Student: The target is an endonuclease domain-containing protein from Sphingomonas, possibly just one domain of it, and the binder is an antibody Fv.

Target: MSLPERLLWQALRSRPGGLKFRRQHPIGHYVLDFHCPSAKLAIEVDGESHRMGDRSSRDESRDRWLAEQGLRVSRIGAADVFSDLEAVVTQVINFAKI

Starting Fv: VH: EVQLQQSGAELVKPGASVKLSCTASGFSITDYFMHWVKQRPEQGLEWIGRIFAAFGLTKYDPKFQGKATITADTSSNTAYLQLSSLTSEDTAVYYCARSLVDFYWGQGTTLTVSS VL: DIVLTQSQKFMSTSVGDRVSVTCKASQNIGNVLAWYQQKPGQSPKALIYSASIRQSGVPDRFTGSGSGTDFTLTISNVQSEDLAEYFCQQTKGSPLTFGGGTKLEIK

A model of the two together, with the target as the first chain:
């Protein structure tokens, strides 16, 4: 796991708000960075630019497939994790509770 | 049972420094954000900053940059607030709190800065 | 900084009444708003998080509502033990900020 993923996991592993998160969760042909089953929520930490060719079309295909499985996708930039981890964690928990 | 036990009241002179402590029980401070908040009767609650102790990551309100230093000792499950160059404006009750969803507060420490 | 304004600094009510404490944010904070109760001589205690979710052990006469910029804590069937100051707090952005507080007196 990358550094921003390790930071986020440290906060999520304690079941904040009663929510259970899983890390590195395989589903179909994909591995989710994090998953909250009760909220049907996938969390993806983006650490790199998507300016390489068809990379955004791959993300769109994955997001569509995940949505067909009933999963909401929350994408988090690695820079946001580094600049304000607490805000990121708060947003994840609040989004899961919707 | 979750508990945050803060150090006792302090009476200090202007220009000095003080270090306040907050010891957690019932949970590990490495799993939470630990915050410090200043309360004065007419000014309400002011967030000073926080530490994510597992990684030693701090963040401060810019108003407290240079005034406050937040540290943690994970082996004693204790967070600290150091205040420097004390003035009468630093007279307040100081709370520690933990968060992920909402704050759980300690009992507060009264600091009096007086000549 | 995100400013939280509680326009009523003091409110007076009677046992059995219904009161509403308001909190207005200077920008959209979604539902990232908490409410705290501070009784005289005590530290703050969490009542509501995520704008509307009651913390464990909080009586159901306390309800939170609102989103975006306008938020309300409603206390139904006010009891004498509700004598306290009530603060809103946002954690959407850094620095974290609190409302100025609303002191509720029971007559």

Where does the antibody sit?

Tutor: On a mostly helical surface formed by two target stretches, roughly Leu3 to Gly17 and Ser83 to Ile98. Antibody residues carry HC or LC for heavy or light chain, and unprefixed residues are the target's. Numbering is sequential along each chain. Every structure here, and every gain, loss or tie in binding, is estimated by computation rather than measured.

Student: The first step is HC K59R. The lysine forms a salt bridge with Asp84 and hydrogen-bonds to the Ser83 backbone. What does arginine do?

Tutor: Predicted binding is weaker, and no reliable pose emerges. The charge is conserved, so the larger guanidinium group may fit poorly. The parent sequence, meaning the best design so far, changes only when a step improves on it.

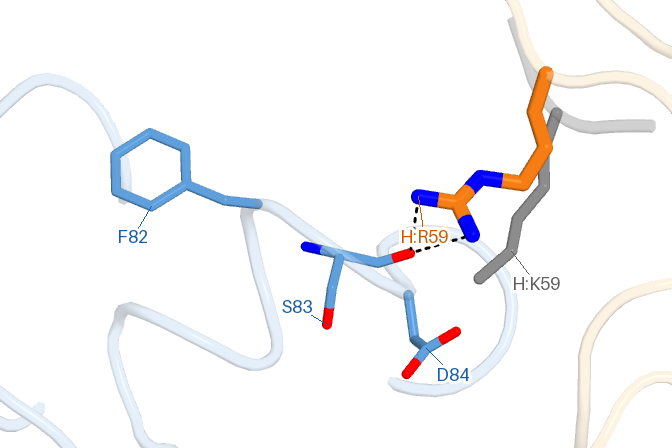
HC K59R beside Ser83 and Asp84, with the old side chain gray, the new one orange and target residues blue. The close-ups each come from a single predicted structure, whose polar contacts are dashed; a bond that most other predictions lack is treated as absent in the text.

Student: What about LC V32W/Y49T? The valine rests against Thr90, and the framework tyrosine grazes Lys97.

Tutor: The calculation strongly disfavors the pair and cannot place the antibody with confidence. Crowding by tryptophan or loss of the tyrosine ring could each be responsible.

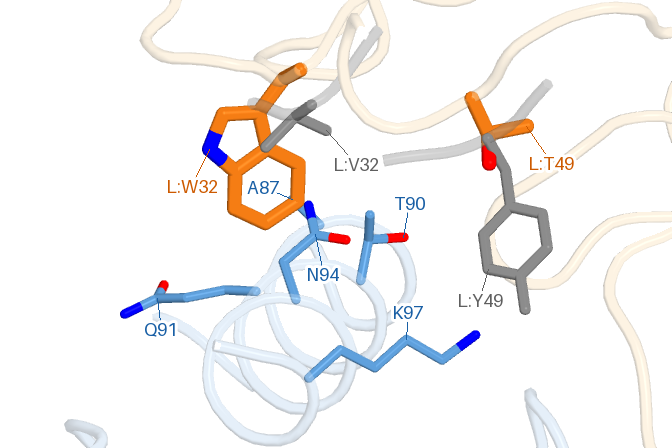
LC V32W/Y49T with Thr90, Asn94 and Lys97.

Student: In HC D31N/H35N, the aspartate hydrogen-bonds to Gln10 and the histidine just reaches Glu86. How does that fare?

Tutor: It is disfavored. HC Asn31 keeps the Gln10 bond and adds contact with Ser14, and HC Leu100 reaches Val89, but HC Asn35 has no lasting partner on the target. The cost might lie in either the lost charge or the lost histidine.

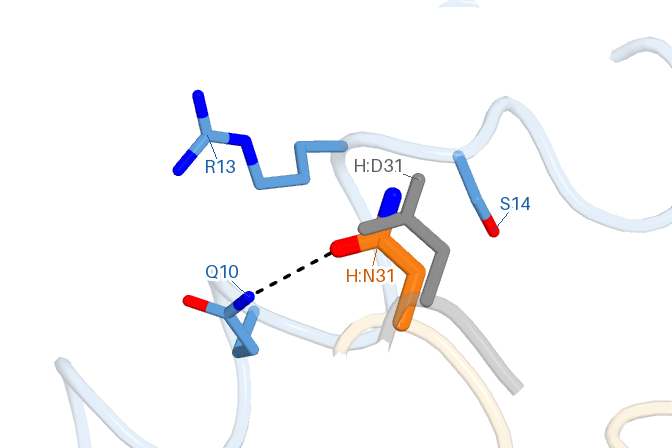
HC D31N near Gln10, Arg13 and Ser14.

Student: Next is HC D102E with LC I53W. The aspartate makes no stable target contact, while the isoleucine lies against Lys97.

Tutor: Predicted binding is stronger, and both substitutions enter the parent sequence. LC Trp53 still meets Lys97, and HC Glu102 remains unengaged. HC Leu100 gains Val89 as HC Leu57 loses Leu7. A broad indole may cover the lysine's long side chain better, though neither substitution is tested alone.

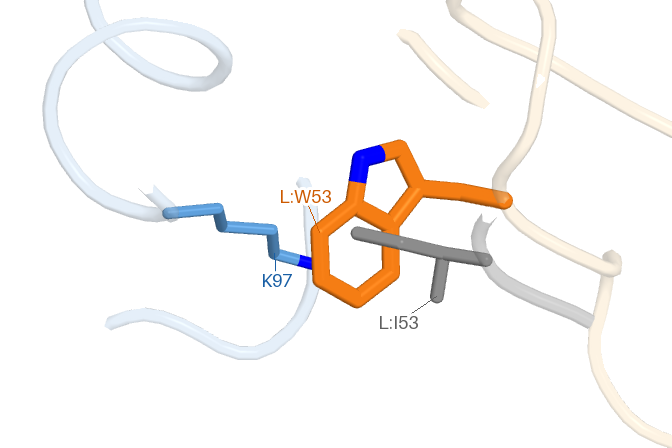
LC I53W next to Lys97.

Student: LC Tyr49 now hydrogen-bonds to Lys97. What happens with LC Y49R?

Tutor: Predicted binding is much weaker, with no dependable pose. A positive charge beside Lys97 probably brings repulsion where the tyrosine offers a partner.

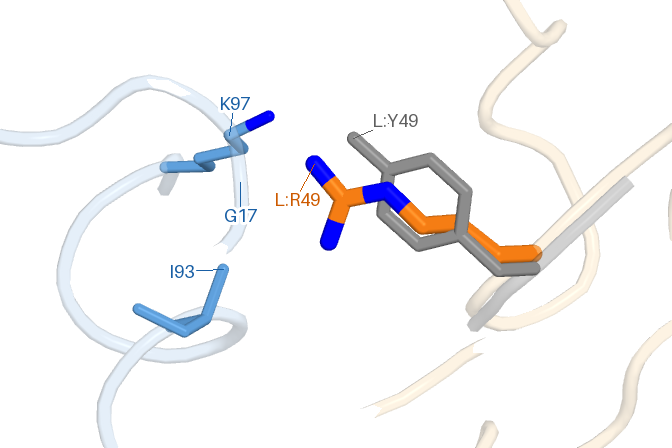
LC Y49R laid onto the earlier pose, near Gly17, Ile93 and Lys97.

Student: And HC R50F/F52L? In CDR-H2, the arginine forms salt bridges with Asp84 and Glu86, and the phenylalanine nestles against Gln10, Ala11 and Leu85.

Tutor: This is heavily disfavored by the calculation, and the placement is uncertain. It removes both a charge partner and a ring spanning the two target stretches, and either loss could matter.

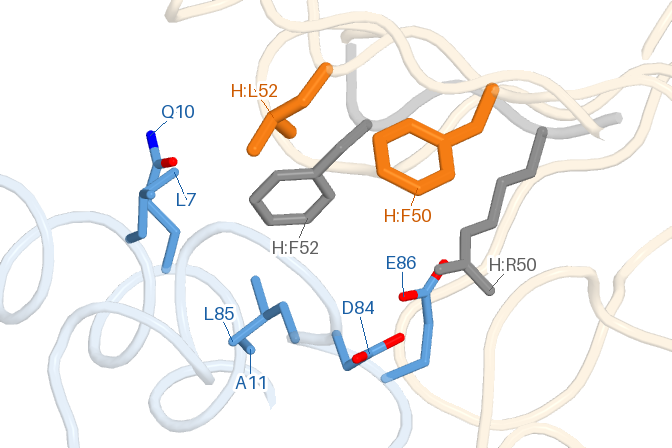
HC R50F/F52L with Gln10, Ala11, Asp84, Leu85 and Glu86.

Student: HC L100W changes a CDR-H3 leucine that touches Ala11 and Val89. What is predicted?

Tutor: Far weaker predicted binding. Yet the tryptophan keeps both contacts, adds Pro16 and Leu85, and hydrogen-bonds to Ser14. The contacts do not explain the result, though the bulky ring may strain the fit.

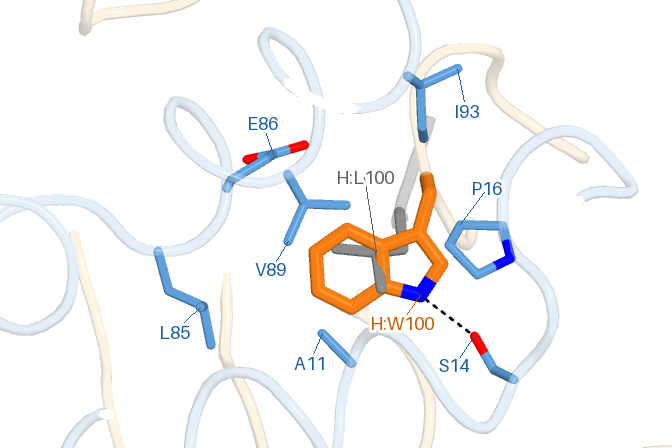
HC L100W among Ala11, Ser14, Pro16, Leu85 and Val89.

Student: How about HC F52E, replacing the ring on Gln10, Ala11 and Leu85?

Tutor: The calculation strongly disfavors it and settles on no clear pose. Burying a carboxylate against alanine and leucine would likely strip away its water with little in return.

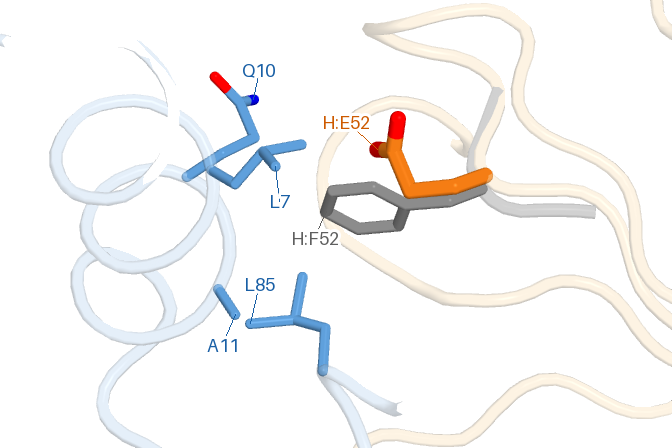
HC F52E superimposed on the earlier pose, with Leu7, Gln10, Ala11 and Leu85.

Student: LC V32N returns to the CDR-L1 valine on Thr90. What follows?

Tutor: It is favored by the calculation and joins the parent sequence. LC Asn32 lies against Asn94 and hydrogen-bonds to it, while LC Asn31 loses its own bond there. HC Leu57 regains Leu7, and Asp84 gains packing from HC Lys59 and a backbone hydrogen bond from LC Ser94. A small amide, able to donate and accept hydrogen bonds, plausibly suits this polar patch.

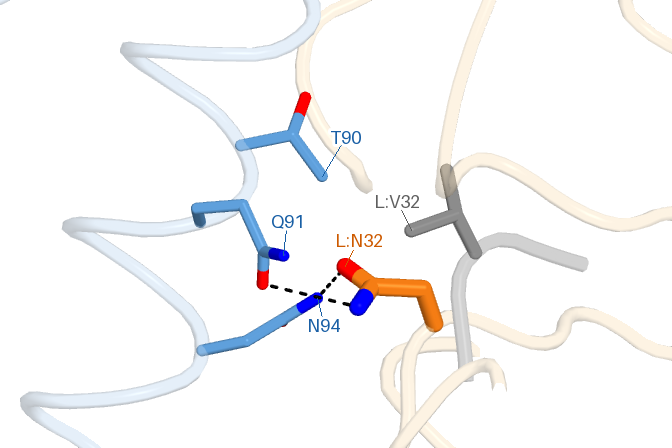
LC V32N beside Thr90, Gln91 and Asn94.

Student: Now HC F52L comes with LC T91Y. The phenylalanine still covers Gln10, Ala11 and Leu85, and the threonine brushes Thr90 and Asn94.

Tutor: Predicted binding weakens sharply, leaving no trustworthy pose. Leucine may not replace the flat ring, or tyrosine may crowd the interface.

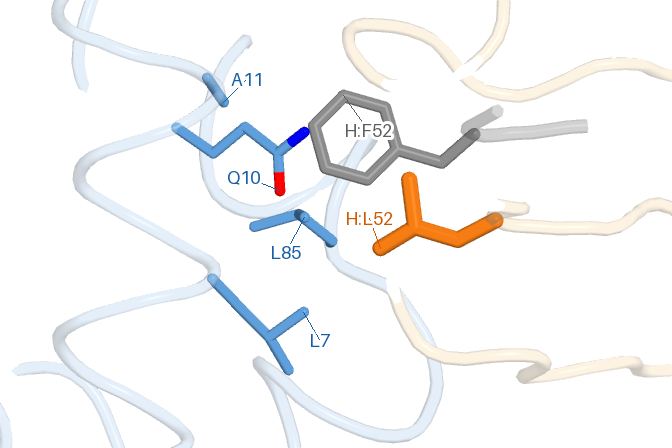
HC F52L facing Leu7, Gln10, Ala11 and Leu85.

Student: What of HC D31G/R50N? The aspartate bonds to Gln10 and pairs with Arg13, while the arginine pairs with Asp84 and Glu86.

Tutor: Predicted binding is essentially unchanged, so the parent sequence stays. The HC Gly31 backbone hydrogen-bonds to Ser14, and HC Asn50 to Glu86. Elsewhere, contacts with Ser14 and Asn94 appear, and some with Arg6, Leu7 and Gln10 vanish. The new interactions may offset the losses, so these salt bridges seem replaceable.

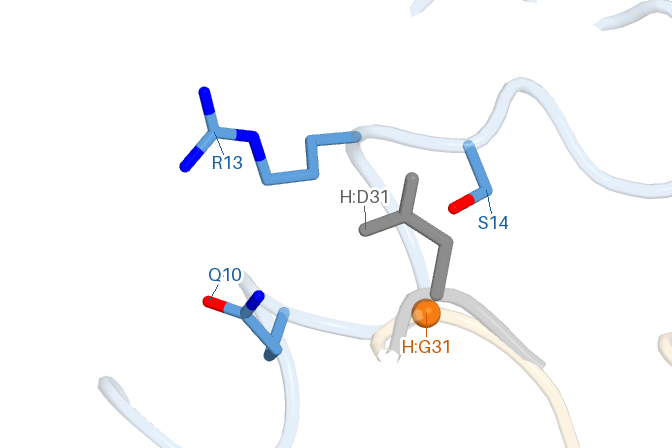
HC D31G with Gln10, Arg13 and Ser14.

Student: HC Phe33, in CDR-H1, sits against Leu85 and Glu86. How does HC F33L do?

Tutor: It is strongly disfavored, and the complex is not reliably modelled. Since leucine is also hydrophobic, the ring's size and flat shape probably matter.

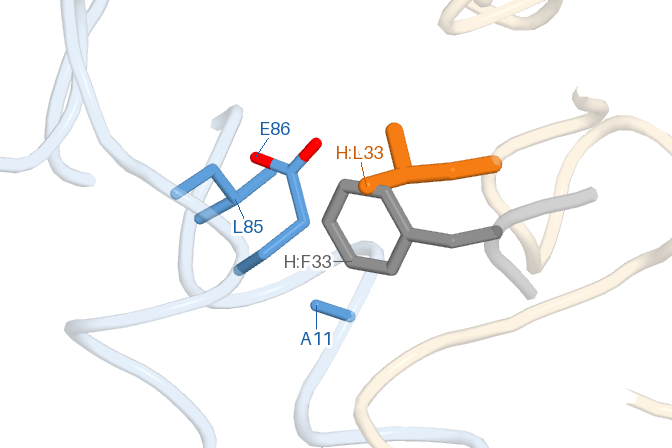
HC F33L near Ala11, Leu85 and Glu86.

Student: And HC F33Y/F52S, which alters both rings touching Leu85?

Tutor: Predicted binding is again much weaker, with the pose unresolved. Serine likely leaves a gap, so this says little about tyrosine on its own.

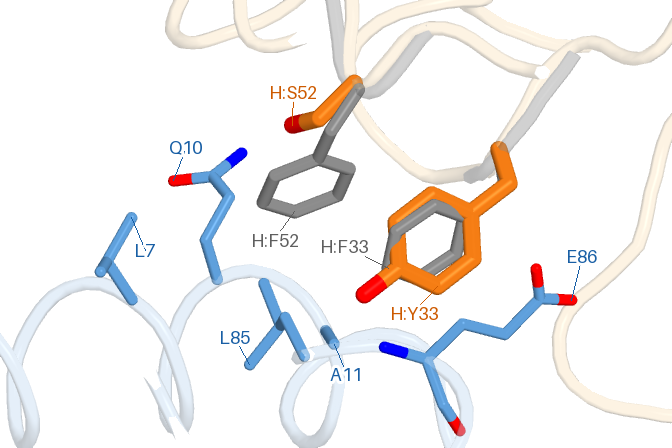
HC F33Y/F52S overlaid on the earlier pose, with Gln10, Ala11, Leu85 and Glu86.

Student: HC F33H/F55I changes the ring on Leu85 and Glu86, plus another lying along Arg6, Leu7 and Gln10. What results?

Tutor: The calculation disfavors it by a wide margin and offers no firm placement. Histidine is more polar and isoleucine lacks a flat face, so packing could suffer at either spot.

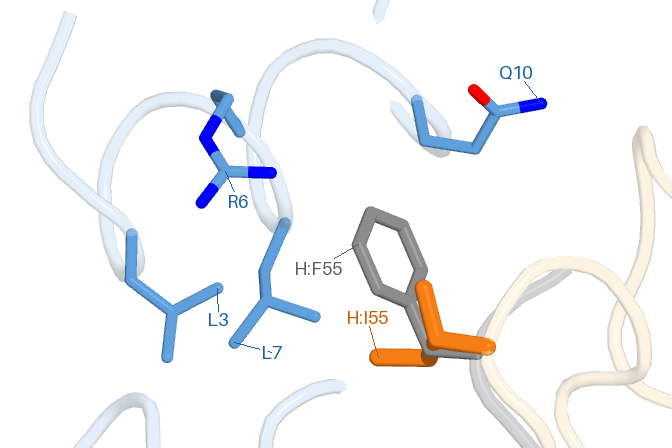
HC F55I laid onto the earlier pose, beside Leu3, Arg6, Leu7 and Gln10.

Student: In CDR-L3, what about LC K92R/S94T? The lysine skims Ala87 and Gln91, and the serine bonds to Asp84 through both backbone and side chain.

Tutor: Predicted binding is weaker. Neither new residue holds a steady target contact, and HC Lys59 stops packing against Asp84. Threonine's extra methyl may disturb the loop's approach, but the arginine could contribute too.

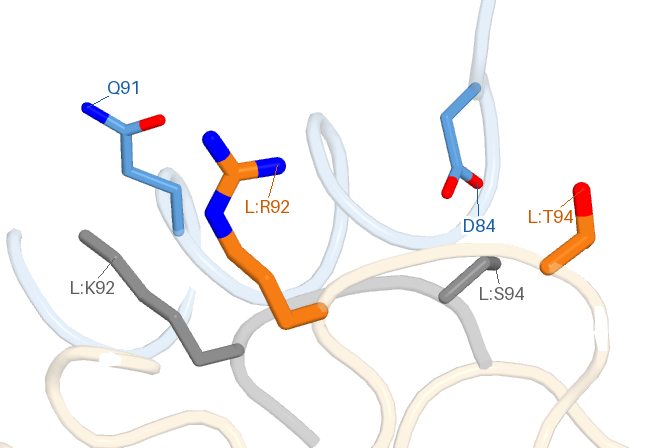
LC K92R/S94T with Asp84 and Gln91.

Student: LC T91Q/S94A changes that same serine, along with the threonine that lightly meets Thr90 and Asn94. How does it compare?

Tutor: The calculation favors it, and both substitutions are carried forward. LC Ala94 keeps the backbone bond to Asp84, suggesting that the hydroxyl is dispensable. LC Gln91 only grazes Thr90, HC Val101 gains packing there, and HC Lys59 loses its packing against Asp84. A subtle resettling may help, but the contacts give no clear cause.

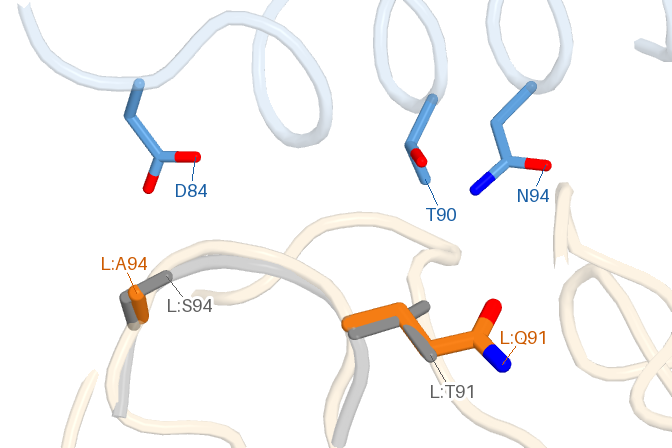
LC T91Q/S94A near Asp84, Thr90 and Asn94.

Student: Consider HC S99E with LC Y49F. The serine hydrogen-bonds to Glu86, while the tyrosine touches Gly17 and Lys97 and hydrogen-bonds to the latter.

Tutor: Predicted binding is far weaker, without a credible pose. Glutamate could repel Glu86, and phenylalanine lacks the hydroxyl for bonding to Lys97. The two effects cannot be separated.

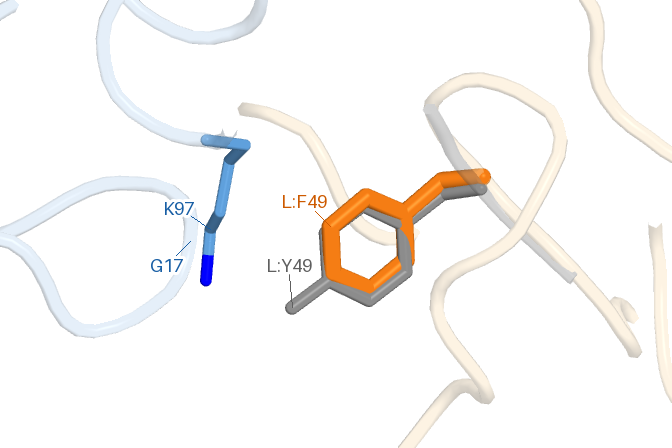
LC Y49F superimposed on the earlier pose, with Gly17 and Lys97.

Student: What about HC F33M with LC G93N? The phenylalanine contacts Leu85 and Glu86, and the glycine lies just within reach of Asp84 and Ala87.

Tutor: The pair is strongly disfavored by the calculation. Methionine retains both contacts, asparagine brushes Asp84, and HC Glu102 gains a bond to the Gly17 backbone. However, HC Leu57 loses Leu7, and LC Ala94 loses its Asp84 bond. Methionine may be a poor stand-in for a rigid ring, or replacing glycine may reshape CDR-L3.

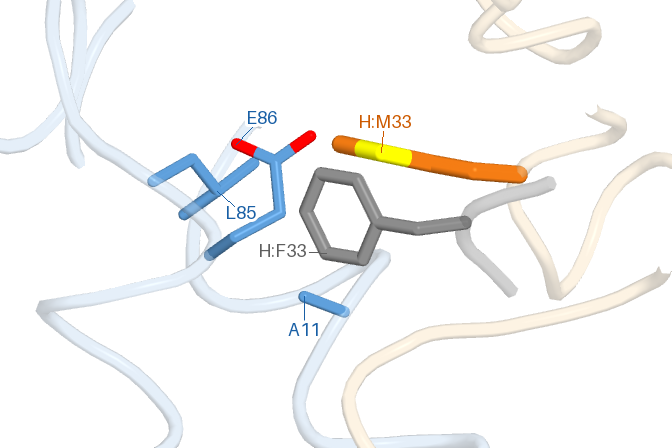
HC F33M beside Ala11, Leu85 and Glu86.

Student: Which design comes out best overall?

Tutor: The one carrying HC D102E and LC V32N/I53W/T91Q/S94A. Its predicted binding is much stronger than the starting design's, and its interface is modelled with confidence.

Final Fv: VH: EVQLQQSGAELVKPGASVKLSCTASGFSITDYFMHWVKQRPEQGLEWIGRIFAAFGLTKYDPKFQGKATITADTSSNTAYLQLSSLTSEDTAVYYCARSLVEFYWGQGTTLTVSS VL: DIVLTQSQKFMSTSVGDRVSVTCKASQNIGNNLAWYQQKPGQSPKALIYSASWRQSGVPDRFTGSGSGTDFTLTISNVQSEDLAEYFCQQQKGAPLTFGGGTKLEIK

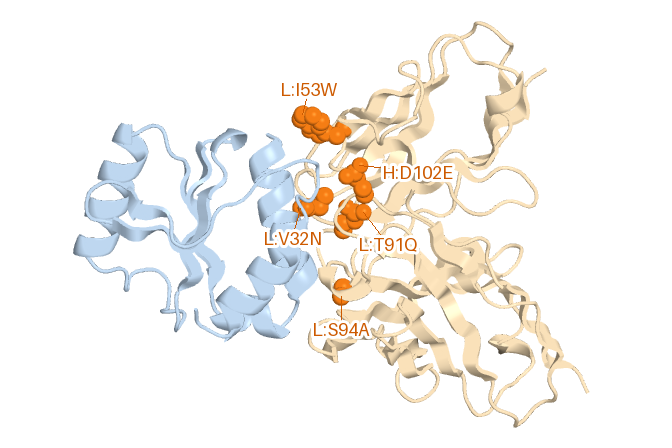
The whole final complex, with the target pale blue, the binder pale orange and side chains that differ from the start as orange spheres.

Student: So what does this target want from a binder?

Tutor: The predictions favor phenylalanines at HC 33 and HC 52 around Leu85, and leucine over tryptophan at HC 100, against Ala11 and Val89. HC Phe55 extends the packing toward Leu7, though its contribution is not isolated. Glu86 takes polar partners at HC 35, HC 50 and HC 99, apparently without requiring a salt bridge.

On the light chain, they favor a small amide at LC 32 for Asn94, and tyrosine at LC 49 for Lys97. Tryptophan at LC 53 and a small residue at LC 94, whose backbone reaches Asp84, belong to favored pairs. They argue against replacing the central rings, adding bulk or charge to the hydrophobic patch, and placing like charges beside Lys97 or, less certainly, Glu86.